# Varying a minibinder against phosphoribosyl-AMP cyclohydrolase

Our starting design was a 94-residue minibinder that laid its first and third helices against a mostly helical face of bacterial phosphoribosyl-AMP cyclohydrolase. Every structure and binding outcome here was computed rather than measured.

The target: MKDLILEYQNKWANGIIEIGKTKNDFEESSSVTTKFINELYDFQNGNVQFKPTKASINQFRNDFESALSYFIGNNPSFSEDSGFALNPWINVEFKNESINIYGDLGMAMGNYFFTDENGDKTKVEYSFVYKRVGDTVKIVLHHSSLPYSSN

The starting binder: SQEEEDEATEQFLRPAIKRLKEAADRAFELGASLAEARAILEALIDEQMAEARRRGLAFLKYIEILLKYVANYLLHKFNERAWARAGLGTPPKN

Here is the predicted structure of the unmutated complex.
């Protein structure tokens, strides 16, 4: 279970980087991101709770369309979305604080670091819950936030 | 298998998205209104969904959501192009 979570964290990181490479070709962005979401998230079964960091008006993106909009934007129904994955990011690094396994569920909490084209890193907190599906895992919960700031 | 179903869906979607883009570009070149372009893309989505059903593809509701997502993007770009051609600058985002 833990090795699958680590593998799928790497797939998530690489997937974000690959989406970013398509920023100037929206048709390619939509196709690549759909594949990313299908491989990593359990939206097809309706089993995803998603609160991404940069969603302030429609905070919860619990279906395929609202999640897609968060990642690539260009959806008038979600005007706040600039397309998180189309920033783009040149590197994404996971650092797990803890991974806990309970039956077919694995829970990971930690930081990931997003590096932009200027080499600047943004530290973000995550909570993921993964559900085992055969020899794979699917995300069923993803919460992401910035570290606390007193400013 | 799930992997085969995902792969078949992706292989259907790429050309379907390309057909939507080509139809929007052709409609613009022929001077269609935004309403006419919308009707063209909606009809094409219906045709693509009928084909997806004939192939027995999994995830039909999912395919339809994505095709509508792309069509709305294309119509937004169509409208921007139409405003620019008329010398009106850019349209409001709302």
């Amino acid at each position: 279970m833990k090795d699958l979570i680590l593998e799928y964290q790497n797939k998530w990181a690489n997937g974000i980087i690959e989406i970013g490479k398509t920023k100037n070709d929206f048709e390619e962005s939509s196709s690549v991101t759909t594949k990313f979401i299908n491989e990593l998230y359990d939206f097809q079964n309706g089993n995803v709770q998603f609160k991404p960091t940069k969603a302030s008006i429609n905070q919860f993106r619990n279906d395929f369309e609202s999640a897609l909009s968060y990642f690539i934007g260009n959806n008038p129904s979600f005007s706040e979305d600039s397309g998180f994955a189309l920033n783009p990011w040149i590197n994404v690094e996971f650092k797990n604080e803890s991974i806990n396994i309970y039956g077919d569920l694995g829970m990971a909490m930690g930081n990931y670091f997003f590096t932009d084209e200027n080499g600047d890193k943004t530290k973000v907190e995550y909570s993921f819950v993964y559900k085992r599906v055969g020899d794979t895992v699917k995300i069923v919960l993803h919460h992401s936030s910035l570290p606390y700031s007193s400013n | 298998s799930q992997e085969e179903e995902d792969e078949a869906t992706e292989q259907f979607l790429r050309p379907a998205i390309k057909r939507l883009k080509e139809a929007a570009d052709r409609a613009f070149e022929l001077g269609a209104s935004l309403a006419e372009a919308r009707a063209i893309l909606e009809a094409l989505i219906d045709e693509q969904m009928a084909e997806a059903r004939r192939r027995g593809l999994a995830f039909l509701k999912y395919i339809e959501i994505l095709l509508k997502y792309v069509a709305n993007y294309l119509l937004h770009k169509f409208n921007e192009r139409a405003w620019a051609r008329a010398g009106l600058g850019t349209p409001p985002k709302n």

On the binder's first helix, Glu10 and Arg14 formed salt bridges with target Lys35 and Glu28, respectively. On the third, Tyr62, Ile65, Leu66, Tyr69 and Tyr73 covered a patch that included target Phe26 and Phe64.

## Trial 1: His59 and Glu65

Histidine in place of Phe59, with glutamate in place of Ile65, was expected to weaken binding. No reliable complex emerged. Ile65 had rested against target Phe64 and Glu65, so an acid there may have sacrificed hydrophobic packing and met a like charge, though neither change was tested alone.

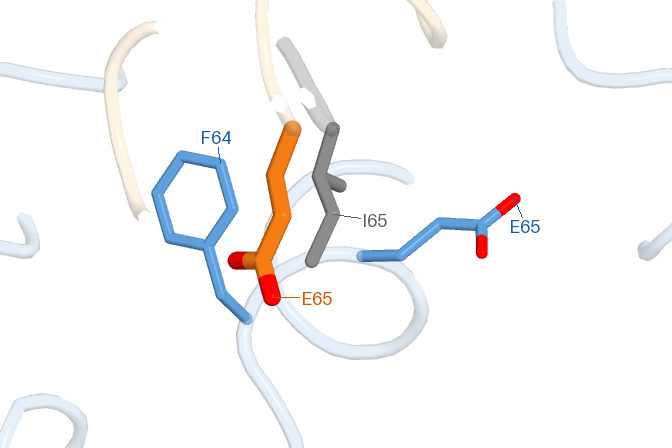
Glutamate (orange) in place of Ile65 (gray), with target Phe64 and Glu65 (blue). Only one of the repeated predictions is pictured each time, with dashes for its possible hydrogen bonds; a bond that most other predictions lack is treated as absent in the text.

## Trial 2: Ser32 and Tyr59

In this binder, serine in place of Ala32 and tyrosine in place of Phe59 barely altered predicted binding. Position 32 stayed off the interface, and the new ring at 59 leaned on target Gln44 as the old one had. We kept the starting design.

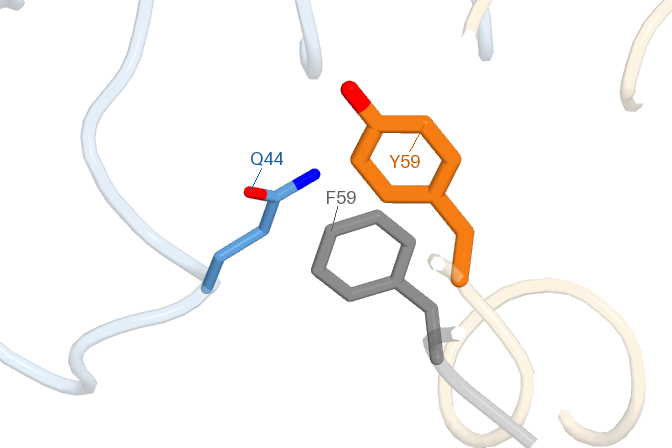
Tyrosine in place of Phe59, with target Gln44.

## Trial 3: Gly69 and Gln73

Two changes were made: glycine in place of Tyr69 and glutamine in place of Tyr73. The predicted outcome was a decline, with the binder's placement uncertain. Both rings had touched target Phe26, so losing them probably stripped away aromatic packing.

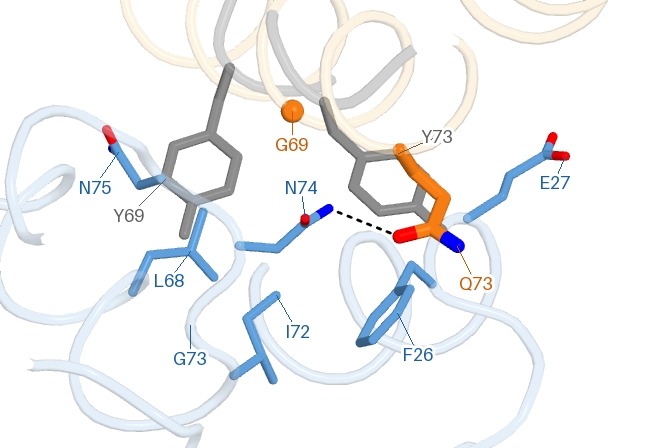
Glycine and glutamine in place of Tyr69 and Tyr73, with target Phe26, Leu68, Gly73 and Asn74.

## Trial 4: Gln14 and Thr70

Modelling glutamine in place of Arg14 and threonine in place of Val70 suggested poorer binding, and gave no dependable arrangement. Glutamine lacked the charge that had paired with target Glu28. Val70 had only grazed target Ser30, but may have supported the binder's fold.

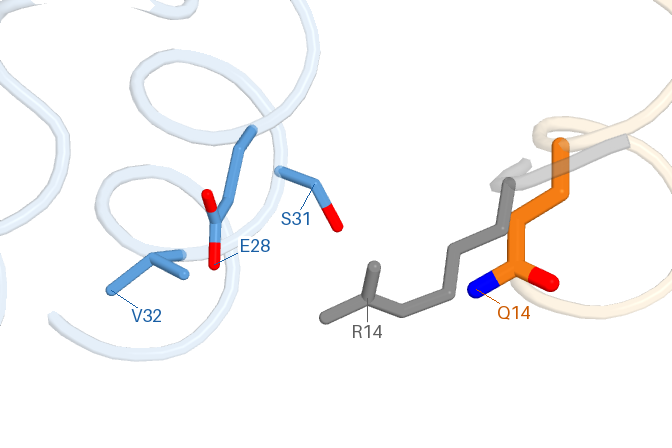
Glutamine in place of Arg14, with target Glu28, Ser31 and Val32.

## Trial 5: Leu14 and Met73

Our calculations indicated that leucine in place of Arg14 and methionine in place of Tyr73 disfavored complex formation. The binder gave up a charge facing target Glu28 and a ring against target Phe26 and Asn74. Either could have mattered; the new geometry was too uncertain to interpret.

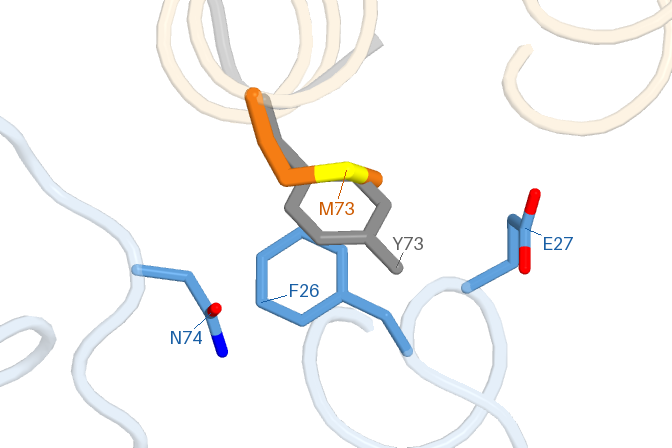
Methionine in place of Tyr73, with target Phe26, Glu27 and Asn74.

## Trial 6: Val6 and Phe21

With valine in place of Asp6 and phenylalanine in place of Lys21, predicted binding was stronger. Asp6 had merely brushed target Gln44, whereas valine settled against target Lys35, perhaps using the lysine's hydrocarbon stem. Phe21 kept the contact with target Glu27. Both changes entered the running best.

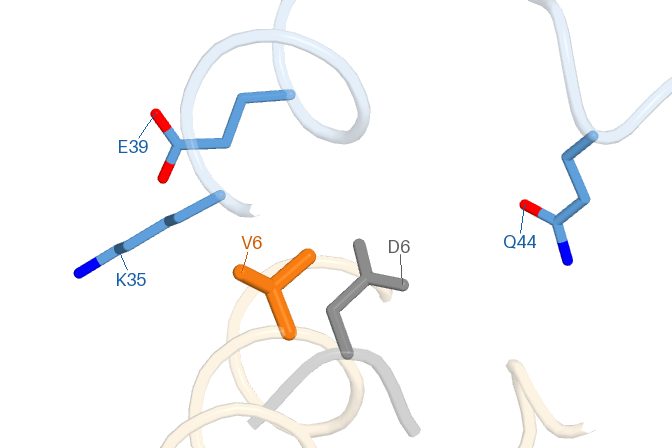
Valine in place of Asp6, with target Lys35, Glu39 and Gln44.

## Trial 7: Gly69

Glycine in place of Tyr69, alone this time, was expected to weaken binding greatly. The tyrosine had nestled among target Phe26, Glu65, Leu68, Ser69 and Asn75 and hydrogen-bonded to the backbone of target Gly73. Without it the binder found no convincing seat, suggesting that it served as an anchor.

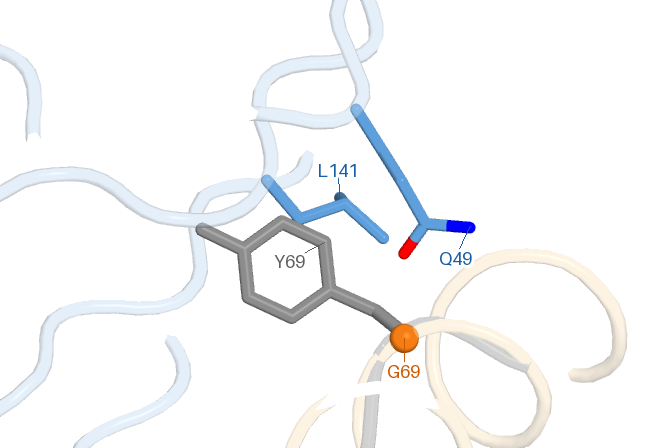
Glycine in place of Tyr69, the old binder overlaid on the new pose, with target Gln49 and Leu141.

## Trial 8: Ile2 and Phe66

In this binder, isoleucine in place of Gln2 and phenylalanine in place of Leu66 sharply reduced predicted binding. Gln2 had scarcely reached target Lys138, while Leu66 had sat against target Thr34. A bulky ring may have crowded that spot, but we had no trustworthy structure to check.

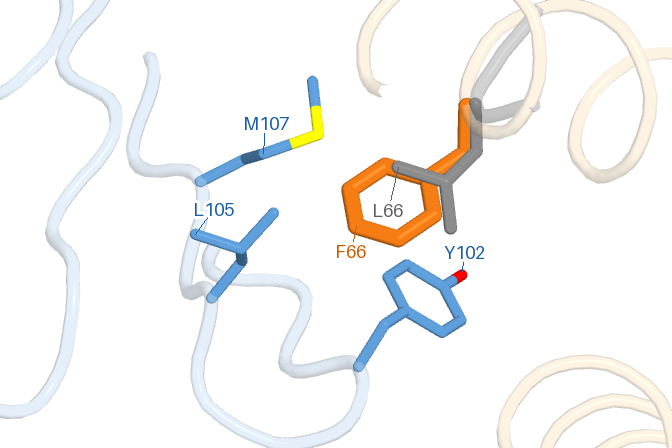
Phenylalanine in place of Leu66, the old binder overlaid on the new pose, with target Tyr102, Leu105 and Met107.

## Trial 9: Asn62

One change was made: asparagine in place of Tyr62. The predicted outcome was a large improvement. Tyrosine had hydrogen-bonded to the backbone of target Phe43 and Gln44; asparagine bonded to target Asn38 instead and still touched Phe64. Binder Gln2 and Leu13 also gained contacts with target Lys138 and Thr34, so the shorter side chain may have let the helices seat better. This became the running best.

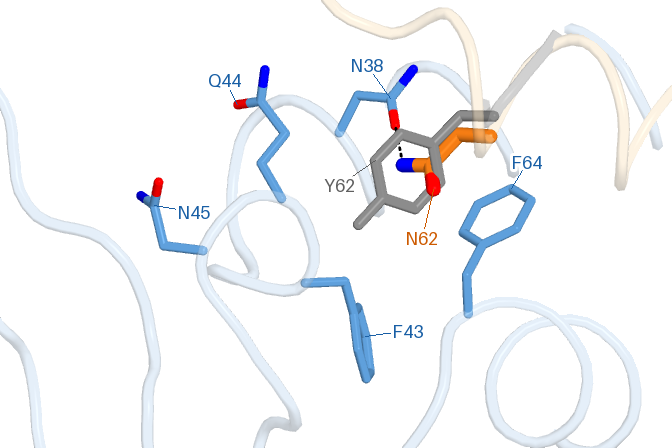
Asparagine in place of Tyr62, with target Asn38, Phe43, Gln44 and Phe64.

## Trial 10: Ile59 and Leu72

Modelling isoleucine in place of Phe59 and leucine in place of Asn72 suggested much poorer binding. Isoleucine still met target Asn38 and Gln44, and leucine made fuller contact with target Pro76. However, binder Asn62 lost its hydrogen bond and Gln2 its packing, indirect costs that may explain the decline.

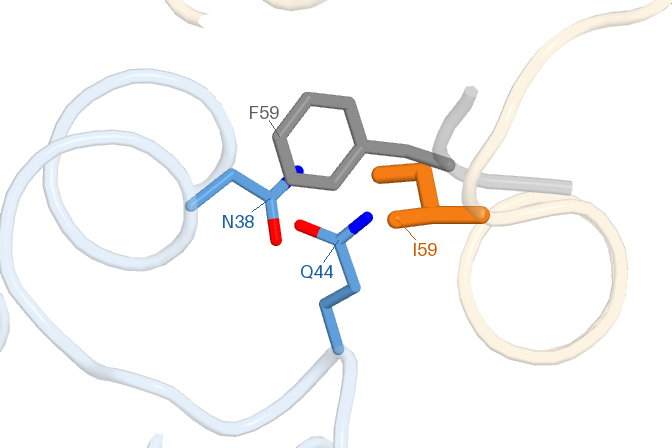
Isoleucine in place of Phe59, with target Asn38 and Gln44.

## Trial 11: Arg18

Our calculations indicated that arginine in place of Lys18 was roughly neutral toward complex formation. A glancing contact with target Glu27 became a salt bridge, but binder Gln2 and Phe21 slipped off target Lys138 and Phe26, possibly cancelling the gain. Lysine stayed.

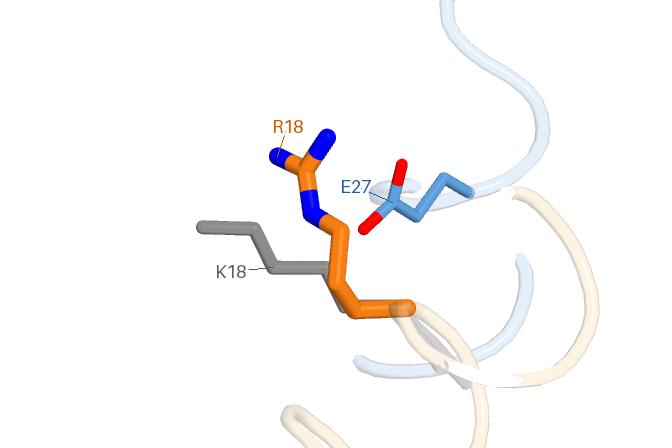
Arginine in place of Lys18, with target Glu27.

## Trial 12: Thr66 and Arg76

With threonine in place of Leu66 and arginine in place of His76, predicted binding was stronger. Threonine kept the packing against target Thr34 and added a hydrogen bond to it. Arginine kept the contact with target Pro76 and bonded to the backbone of target Asn74. Either polar match could have helped, and both joined the running best.

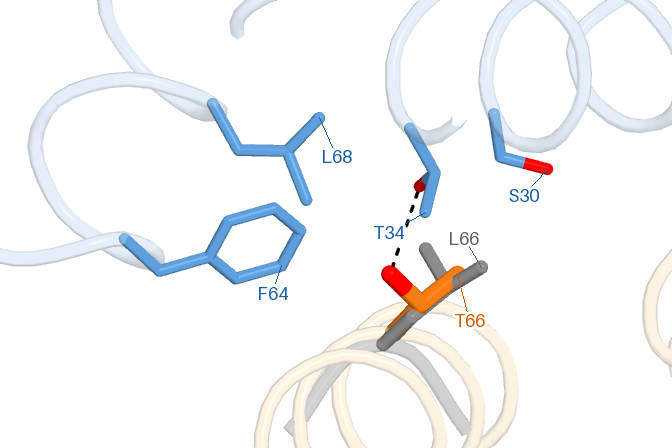
Threonine in place of Leu66, with target Ser30, Thr34, Phe64 and Leu68.

## Trial 13: Asn2 and Asp10

Asparagine in place of Gln2, with aspartate in place of Glu10, was expected to leave binding much as it was. Position 2 traded packing against target Thr136 for a hydrogen bond to Lys138; position 10 traded a hydrogen bond to target Ser31 for a salt bridge with Lys35. These apparently even exchanges were not kept.

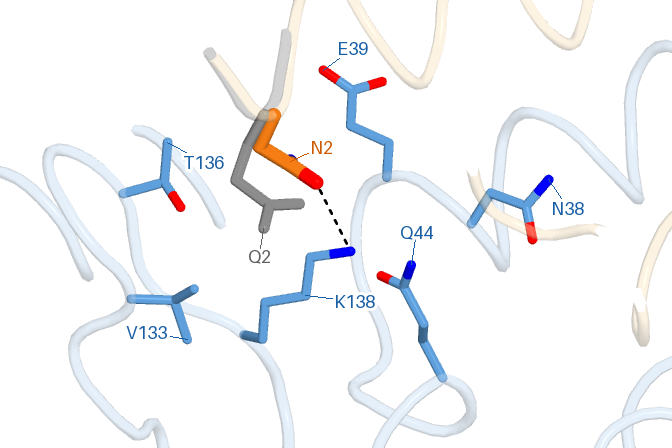
Asparagine in place of Gln2, with target Glu39, Thr136 and Lys138.

## Trial 14: Gln6 and Tyr62

In this binder, glutamine in place of Val6 and tyrosine in place of Asn62 greatly reduced predicted binding. Position 6 lost its packing against target Lys35 and Glu39. Tyrosine regained its backbone bonds but gave up the bond to target Asn38. The result agreed with trial 9, though glutamine may have contributed.

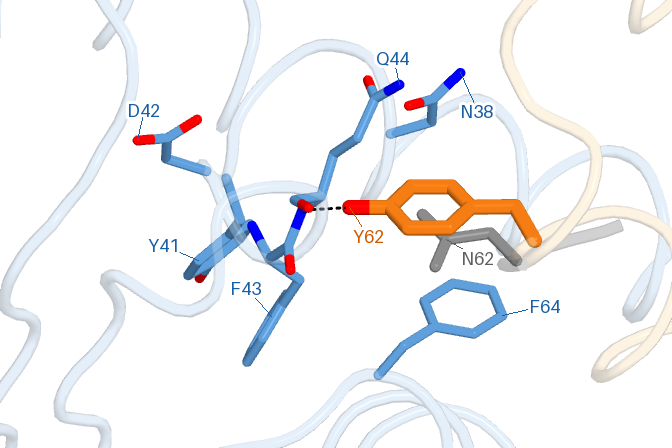
Tyrosine in place of Asn62, with target Asn38, Phe43, Gln44 and Phe64.

## Trial 15: Gln7 and Thr13

Two changes were made: glutamine in place of Glu7 and threonine in place of Leu13. The predicted outcome was essentially no change. A salt bridge to target Lys35 and packing against target Thr34 both disappeared, so these contacts seemed dispensable. The running best stood.

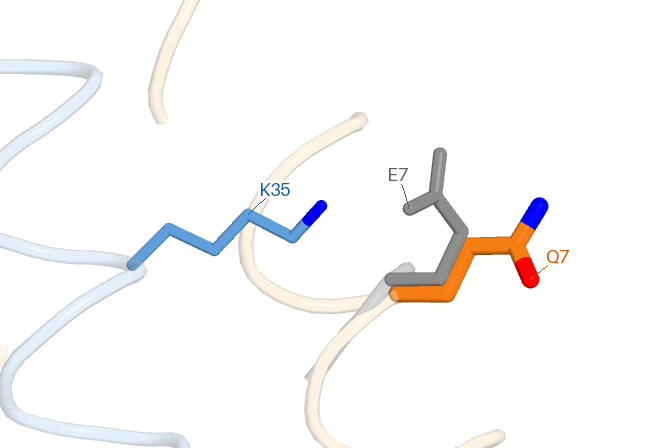
Glutamine in place of Glu7, with target Lys35.

## Trial 16: Tyr14 and His21

Modelling tyrosine in place of Arg14 and histidine in place of Phe21 suggested about the same binding. Tyrosine lay against target Glu28 and Ser31, and histidine hydrogen-bonded to target Glu27, perhaps making up for the lost salt bridge. Neither was carried forward.

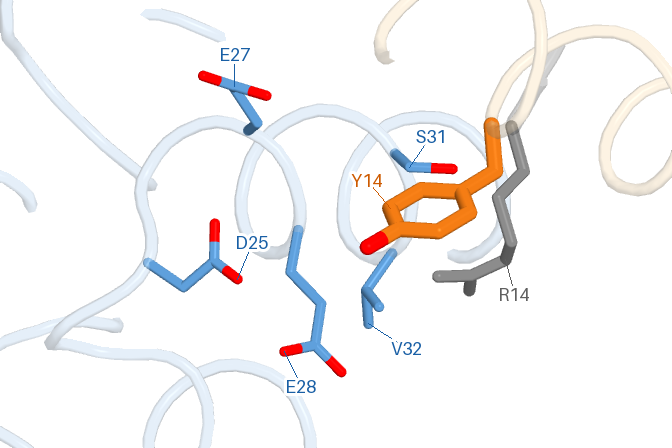
Tyrosine in place of Arg14, with target Glu27, Glu28 and Ser31.

## What this target wanted

The best design came from trial 12 and carried Val6, Phe21, Asn62, Thr66 and Arg76. Its interface was confidently modelled, and its predicted binding was far better than the starting design's.

Its sequence: SQEEEVEATEQFLRPAIKRLFEAADRAFELGASLAEARAILEALIDEQMAEARRRGLAFLKNIEITLKYVANYLLRKFNERAWARAGLGTPPKN

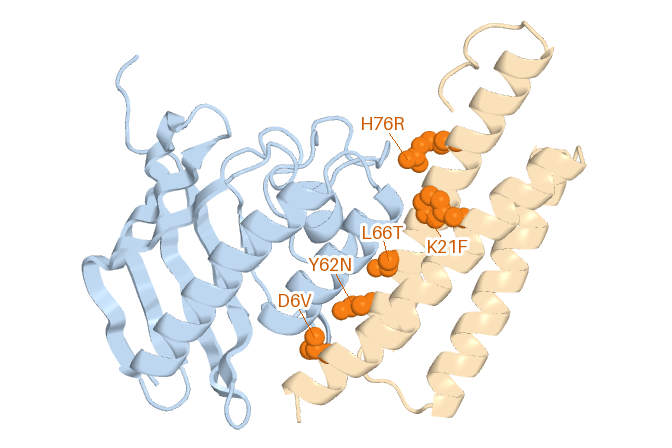
The final complex, with the target pale blue, the binder pale orange and the changed side chains as orange spheres.

The predictions most clearly favored binder Tyr69, seated beside target Phe26 and Leu68, and a short amide at 62, bonded to target Asn38. From paired changes, they favored a small hydrophobic residue at 6 with phenylalanine at 21, and a compact hydroxyl side chain at 66 with a long hydrogen-bond donor at 76. Positions 7, 10, 13 and 18 tolerated the alternatives tried, and an extra salt bridge did not guarantee a gain.

The predictions argued against glycine at 69 and tyrosine at 62. Less certainly, because the changes came in pairs, they favored keeping rings at 59 and 73, and avoiding an acid at 65, a bulky ring at 66, and glutamine or leucine at 14.